Interviewer: The target is small ribosomal subunit protein uS19 from Nanoarchaeum equitans: MIFSTMAKEFRYKGYTLQELEQMSLEELAKIMPARQRRTLLRRLKFGWSDQQKKLFKKILLAKEGKYKKPIKTHARNTIILPFMVGVTVHVYNGKEYVPVQIKPEMIGHYLGEFSFTTKRPKHSAPGIGATRSSAHVSKK

The starting nanobody, numbered sequentially along its chain, is: EVQLVESGGGLVQPGRSLTLSCAASGFRLPQSINGWYRQAPGKQRELVAAILDTIEWYADSVKGRFTISRDNAKNSIYLQMNSLRPEDTALYYCAALGGPTFGDYWGQGTQVTVSS

Co-folded model of the target and the binder:
């Protein structure tokens, strides 16, 4: 019971973030949904786009403290990998770059899923001051 | 008990080659990002080369001369250094750059000295 997977503790297909960080990209692909698995295996076999390579290099440099500018990218079709967690990436949505802070729950999703259009402004809170509702588990 | 151990450094003449090795013990290397860094006396540590899957990145100063590789079966990463120059003299570190929960691991360094 105590060590069982709990909804509030992050796990991906039963794996902790630490376990995911130790997987090869091939191993990681095997636990992803079929679409993401096929996409990732294609990248392993045929290579990554130039935009994705540039994005990964910027993330690496940012983790070392050597990249001081905002990371900007058009590579919306990039599957979020464990090494990217904790980095903020500004993802182009067709009009502007939207800052996306990468969280563990985003692993396996496409980066562009979190860069919404400008037509979806920040949602207003439903209540004023009366805050009983709700701890929804993050869906997105 | 978790360690990265570099080897293969030494004193070499300009124009020669060296291969640095880095073996992990006590854990599997994170397979997302591994790198080689160097620090010359009086200078800041700088990234030399990094590898993510099949994607390789090199500092401009070493591009075309150095090659990074990773052997997952041996839990090791390597740096092939060709056409060495005196300015390549530094303490070379390997690193496994995991993430916020796994952390980053660094070796103790191996000295490369390029001098006649």
């Amino acid at each position: 019971m105590i060590f069982s997977t709990m909804a509030k503790e992050f796990r991906y297909k039963g794996y902790t973030l630490q376990e995911l960080e130790q997987m090869s990209l091939e191993e990681l692909a095997k636990i992803m949904p079929a679409r993401q698995r096929r996409t990732l295996l294609r990248r392993l076999k045929f290579g990554w786009s130039d935009q994705q390579k540039k994005l990964f290099k910027k993330i690496l440099l940012a983790k070392e403290g050597k990249y001081k500018k905002p990371i900007k990218t058009h590579a919306r079709n990039t599957i979020i990998l464990p090494f990217m967690v904790g980095v903020t990436v500004h993802v182009y949505n067709g009009k502007e770059y939207v800052p996306v802070q990468i969280k563990p729950e985003m692993i396996g999703h496409y980066l562009g899923e979190f860069s919404f259009t400008t037509k979806r402004p920040k949602h207003s809170a439903p209540g004023i001051g009366a805050t009983r509702s709700s701890a929804h588990v993050s869906k997105k | 008990e978790v360690q990265l151990v570099e080897s293969g450094g030494g004193l070499v003449q300009p124009g020669r080659s060296l291969t640095l090795s880095c073996a992990a013990s006590g854990f599997r290397l994170p397979q997302s990002i591994n790198g080689w860094y160097r620090q010359a006396p009086g200078k800041q540590r700088e990234l030399v080369a990094a590898i993510l899957d099949t994607i390789e990145w090199y500092a401009d100063s070493v591009k075309g001369r150095f090659t990074i590789s990773r052997d997952n079966a041996k839990n090791s990463i390597y740096l092939q250094m060709n056409s060495l120059r005196p300015e390549d003299t530094a303490l070379y570190y390997c690193a496994a750059l995991g993430g916020p929960t796994f952390g980053d691991y660094w070796g103790q360094g191996t000295q490369v000295t390029v001098s006649s």

Designer: All structures and binding effects here are predictions, with no binder made or measured.

Interviewer: What does R28T+W57V do to the binder?

Designer: It is expected to hurt. In the parent, the best design so far, R28 forms a salt bridge with target E27, and W57 lies against target F56 and K57. Losing either the charge or the broad ring could matter, but the variant cannot be placed reliably.

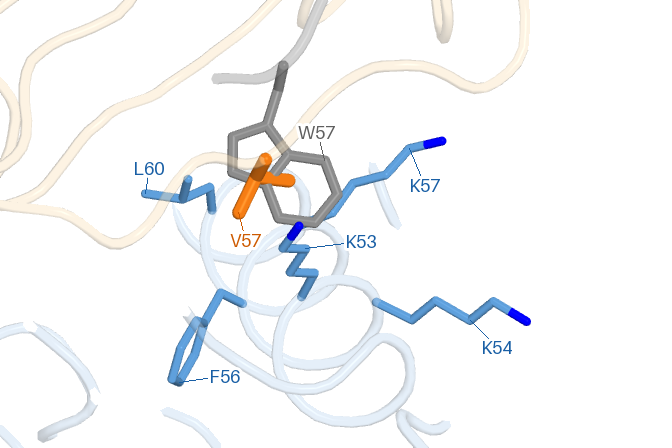
W57V near target F56, K57 and L60, with the old side chain gray, the new one orange and target residues blue. The close-ups each come from a single predicted structure, whose polar contacts are dashed; the text goes by what most predictions agree on, which may be fewer bonds.

Interviewer: And G98H+P100R, in CDR3?

Designer: Predicted binding is about the same, so the parent stays. H98 hydrogen-bonds to target E21, and R100 trades proline's contact with target V85 for a salt bridge to E21. Binder T101 loses its own hydrogen bond to that glutamate, so gains and losses may cancel.

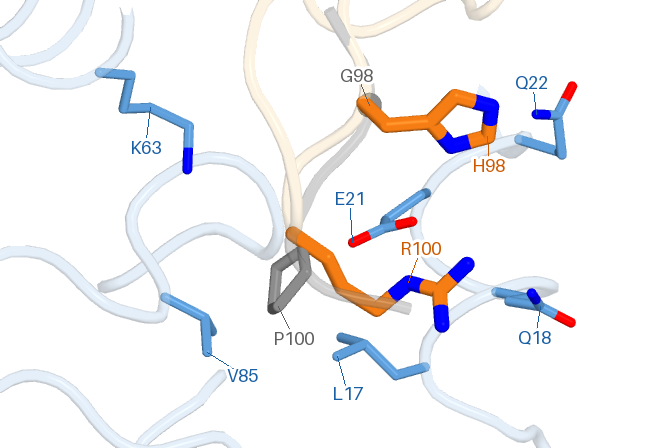
G98H+P100R with target L17, Q18, E21 and V85.

Interviewer: What about Q31K+I33F, in CDR1?

Designer: That variant is predicted to bind worse. The parent's Q31 rests against target M23 and S24, and its I33 against target L60 and F83. A ring might crowd that hydrophobic spot, but the new pose is uncertain and neither swap is isolated.

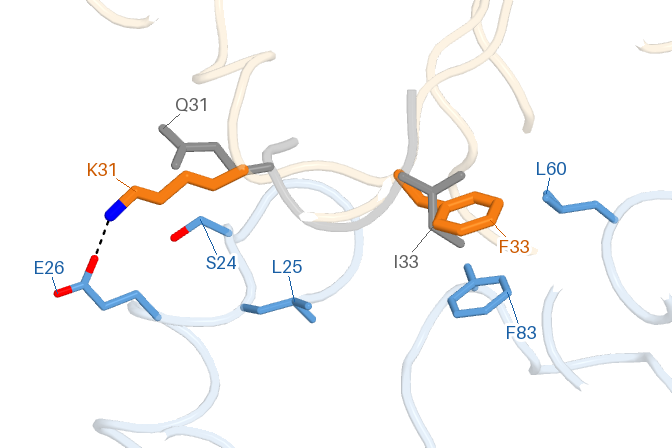
Q31K+I33F near target S24, L60 and F83, with the old binder overlaid on the new pose.

Interviewer: How does P30S+F102T fare?

Designer: Weaker binding is predicted. Binder P30 only grazes target E21, while F102 bonds to E21 through its backbone and leans on target Q22. The swaps remove a rigid residue and an aromatic one, and no dependable pose shows which matters.

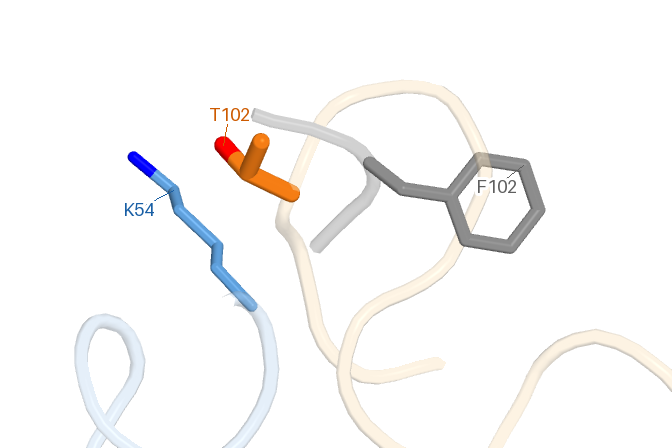
F102T near target K54, with the old binder overlaid on the new pose.

Interviewer: And I33M+T101Y?

Designer: No real change in binding is expected, and neither swap is kept. M33 retains target L60 and F83 and adds F56. Y101 stays on target L17, adds Q18, and bonds to E21 through its backbone. The added contacts bring no evident benefit.

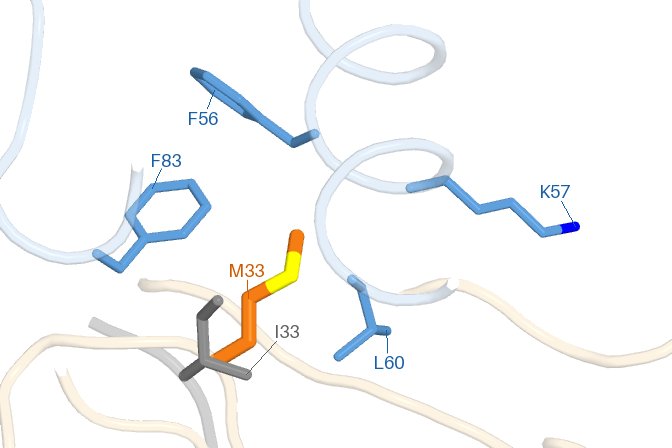
I33M among target F56, L60 and F83.

Interviewer: What happens with Q31N+T101R?

Designer: It is predicted to bind more tightly and becomes the parent. Where glutamine simply rested on the target, the shorter N31 hydrogen-bonds to the backbone of target L20 and M23 and touches P82. R101 gives up threonine's contact with target L17 and bonds to E21 through its backbone. Elsewhere, binder W57 and L97 gain contact with target L60. Asparagine's amide plausibly sits at a better reach for the target backbone, though the swaps share the credit.

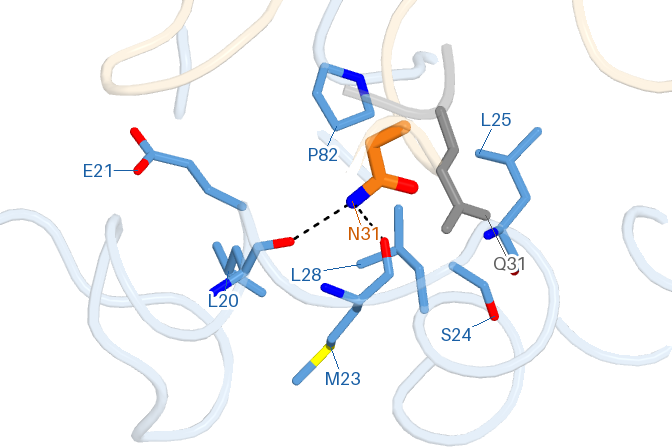
Q31N beside target L20, M23 and P82.

Interviewer: From that parent, what does P30S+I55V do?

Designer: The pair is expected to hurt. Binder P30 now touches target S24, and I55 fits against target W48, K53 and F56. Valine is a carbon shorter and may fill that patch less well, though its placement is unclear.

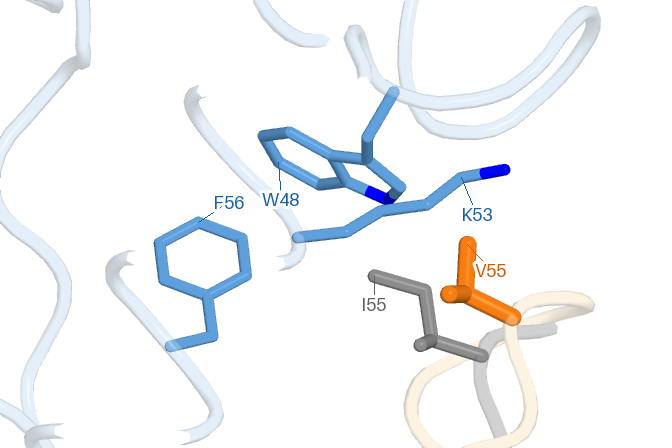
I55V beside target W48, K53 and F56.

Interviewer: And R28T+P30S?

Designer: Predicted binding is far worse, with no trustworthy pose. Threonine cannot reproduce arginine's salt bridge to target E27, and removing the proline beside target S24 at the same time might unsettle CDR1.

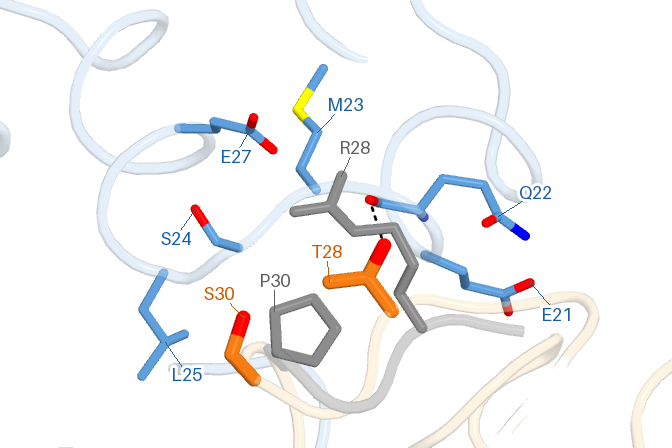
R28T+P30S near target Q22, S24 and E27.

Interviewer: What about R28T+L52F?

Designer: This too is predicted to bind far more weakly. It removes the same salt bridge and enlarges binder L52, which sits on target F56 and F83. Every trial containing R28T has lost ground, which casts suspicion on it without isolating it.

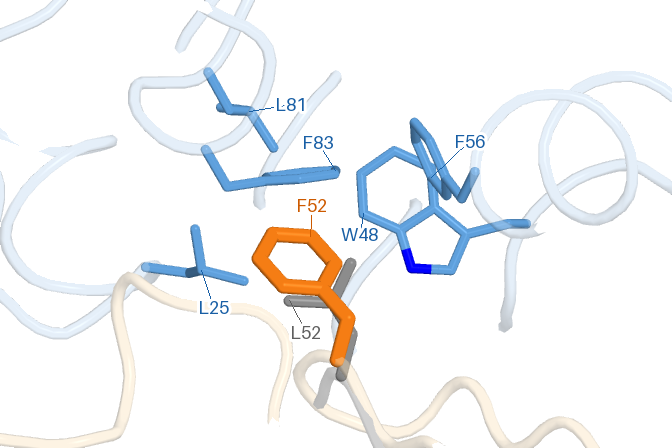
L52F among target L25, W48, F56, L81 and F83.

Interviewer: How about N31Y+W57E?

Designer: It is expected to hurt badly. Tyrosine probably cannot mimic N31's short-range bonds to the target backbone. Glutamate puts a charge where W57 covers target F56, K57 and L60 and bonds to the backbone of K53. These are inferences from the parent, since the variant's pose is unresolved.

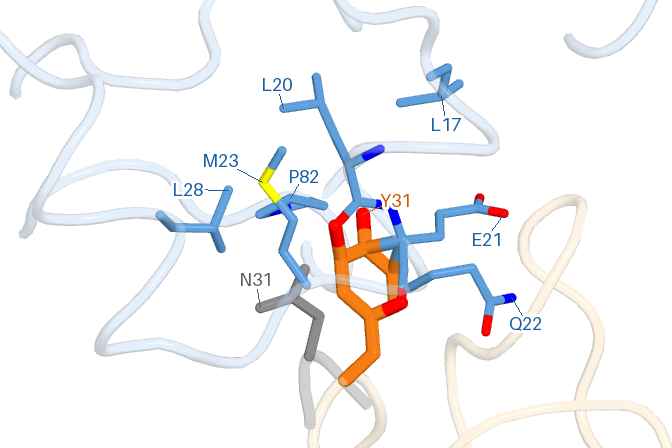
N31Y near target L20, M23 and P82.

Interviewer: What does I33V do alone?

Designer: The prediction is much weaker binding. Binder I33 lies on target L60 and F83, and valine has similar chemistry with less reach. Since methionine was tolerated in a paired swap, length may matter here, although valine's contacts are uncertain.

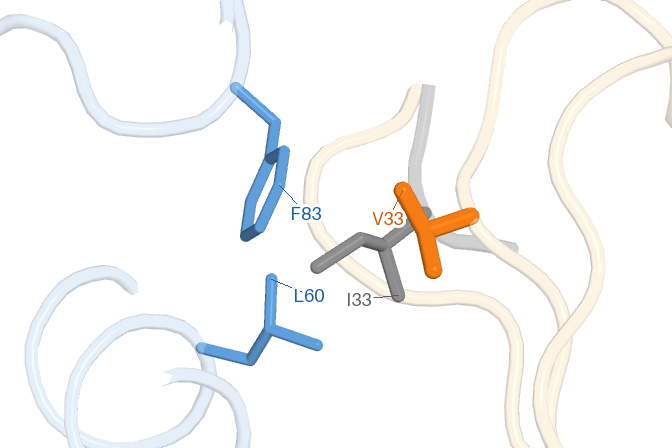
I33V beside target L60 and F83.

Interviewer: And W57Y+F102T?

Designer: That pair is predicted to bind far worse. In this parent, F102 nestles among target L17, P82, V85, P104 and I107, a greasy patch that threonine would probably cover poorly. Tyrosine also offers target F56 and L60 less surface than tryptophan. No reliable pose separates the effects.

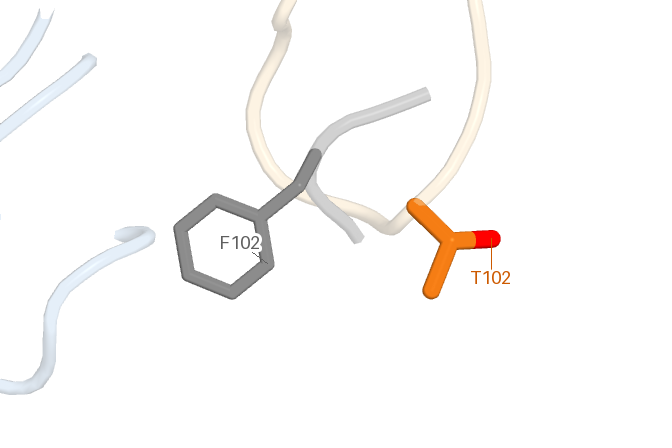
F102T, with the old binder overlaid on the new pose and no target residue close enough to draw.

Interviewer: What if the pair is P30S+W57Y?

Designer: Again, a large loss in binding is expected. Both trials with W57Y fare poorly, which suggests that a smaller aromatic cannot match tryptophan's packing and its bond to the target K53 backbone. The accompanying swaps leave that unproven.

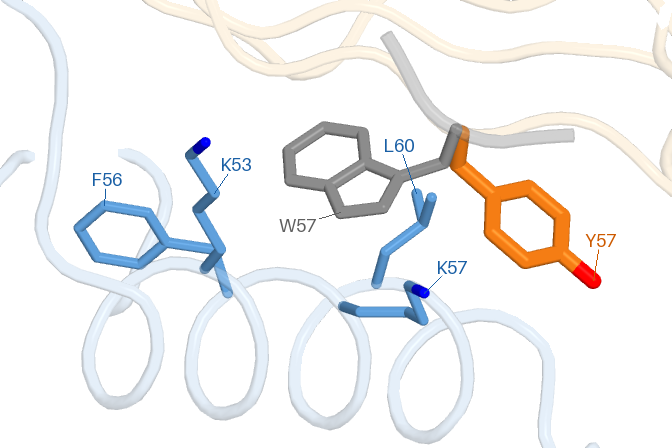
W57Y against target K53, F56, K57 and L60.

Interviewer: How does P30S+L97T turn out?

Designer: It is predicted to bind much more weakly. The parent's L97 contacts target L60 and K63. Shorter, more polar threonine may give up that packing, but the model cannot settle where this variant sits.

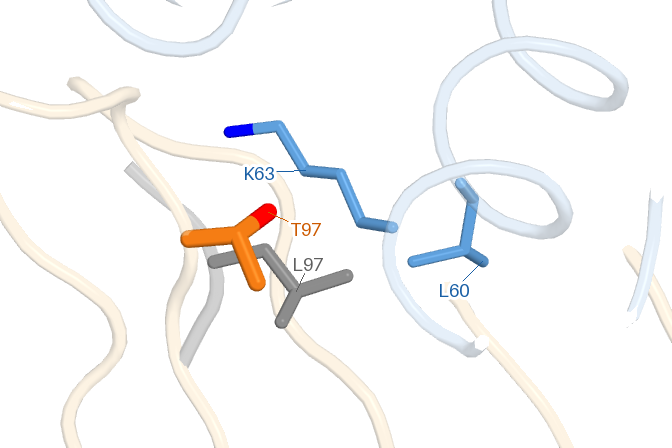
L97T near target L60 and K63.

Interviewer: And I55Y+P100H?

Designer: Those swaps are expected to hurt greatly. Binder P100 only brushes target E21, whereas I55 sits against target W48, K53 and F56. Tyrosine may be too bulky there, though histidine could also disturb CDR3, and the new contacts are unknown.

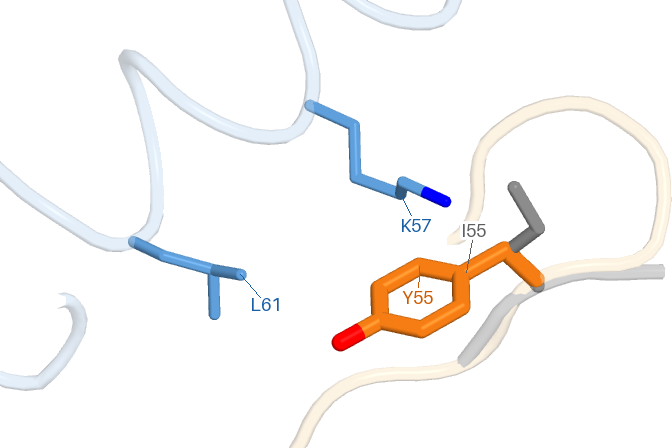
I55Y near target K57 and L61, with the old binder overlaid on the new pose.

Interviewer: What about L52F+P100G?

Designer: It is predicted to bind better, and both swaps carry forward. F52 keeps leucine's contacts with target F56 and F83 and extends to L25, W48 and L81, so the ring appears to fill a hydrophobic hollow. G100 makes little contact, but its flexibility may allow the new backbone bond from binder G99 to target E21, while R101 loses its own. The earlier setback with L52F may therefore reflect R28T, or a need for glycine alongside it.

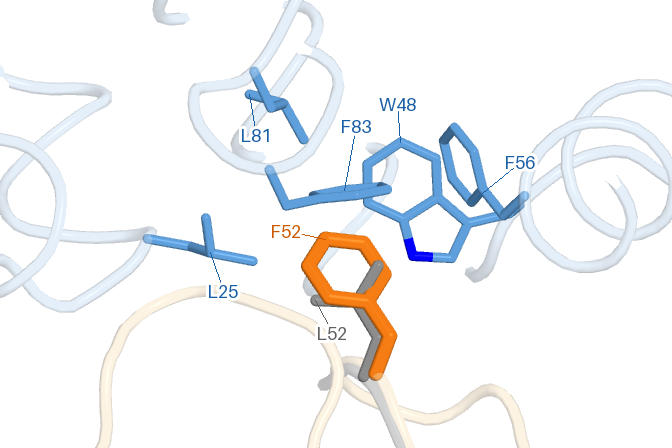
L52F surrounded by target L25, W48, F56, L81 and F83.

Interviewer: And P30S alone on this parent?

Designer: It is predicted to bind far more tightly, and it is kept. Proline only skimmed target E21 and Q22, while serine settles against target S24, and binder R28 gains packing against target Q22. A freer loop may seat better, but these modest changes hardly explain so large a gain. Every earlier pair containing P30S did worse, so its partners or the different parents presumably mattered.

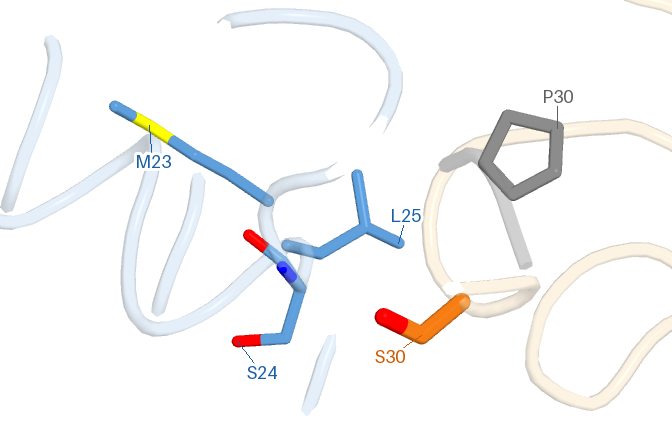
P30S near target M23, S24 and L25, with the old binder overlaid on the new pose.

Interviewer: Which design is best overall?

Designer: The one carrying P30S+Q31N+L52F+P100G+T101R. It is predicted to bind far better than the start, with moderate confidence in its modelled interface: EVQLVESGGGLVQPGRSLTLSCAASGFRLSNSINGWYRQAPGKQRELVAAIFDTIEWYADSVKGRFTISRDNAKNSIYLQMNSLRPEDTALYYCAALGGGRFGDYWGQGTQVTVSS

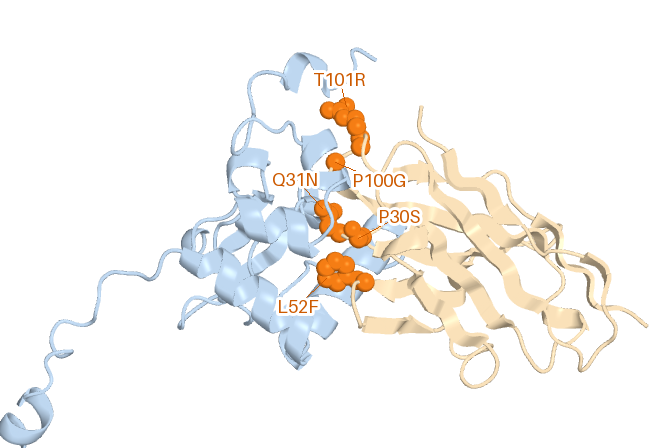
The final complex, with the target pale blue, the binder pale orange and side chains that differ from the start as orange spheres.

Interviewer: What does this target want from a binder?

Designer: The predictions favor hydrophobic coverage of target W48, F56, L60 and F83. On the binder, that means enough aliphatic reach at 33, phenylalanine at 52, isoleucine at 55 and tryptophan at 57. Beside that core they favor small residues that approach target L20 through S24 closely: serine at 30, asparagine at 31 for hydrogen bonds to the target backbone, and a glycine-rich CDR3 whose backbone meets target E21.

They argue most directly against shortening binder I33. With less certainty, because the swaps came in pairs, they disfavor shrinking W57, resizing I55, putting lysine or tyrosine at 31, or placing threonine at 28, 97 or 102.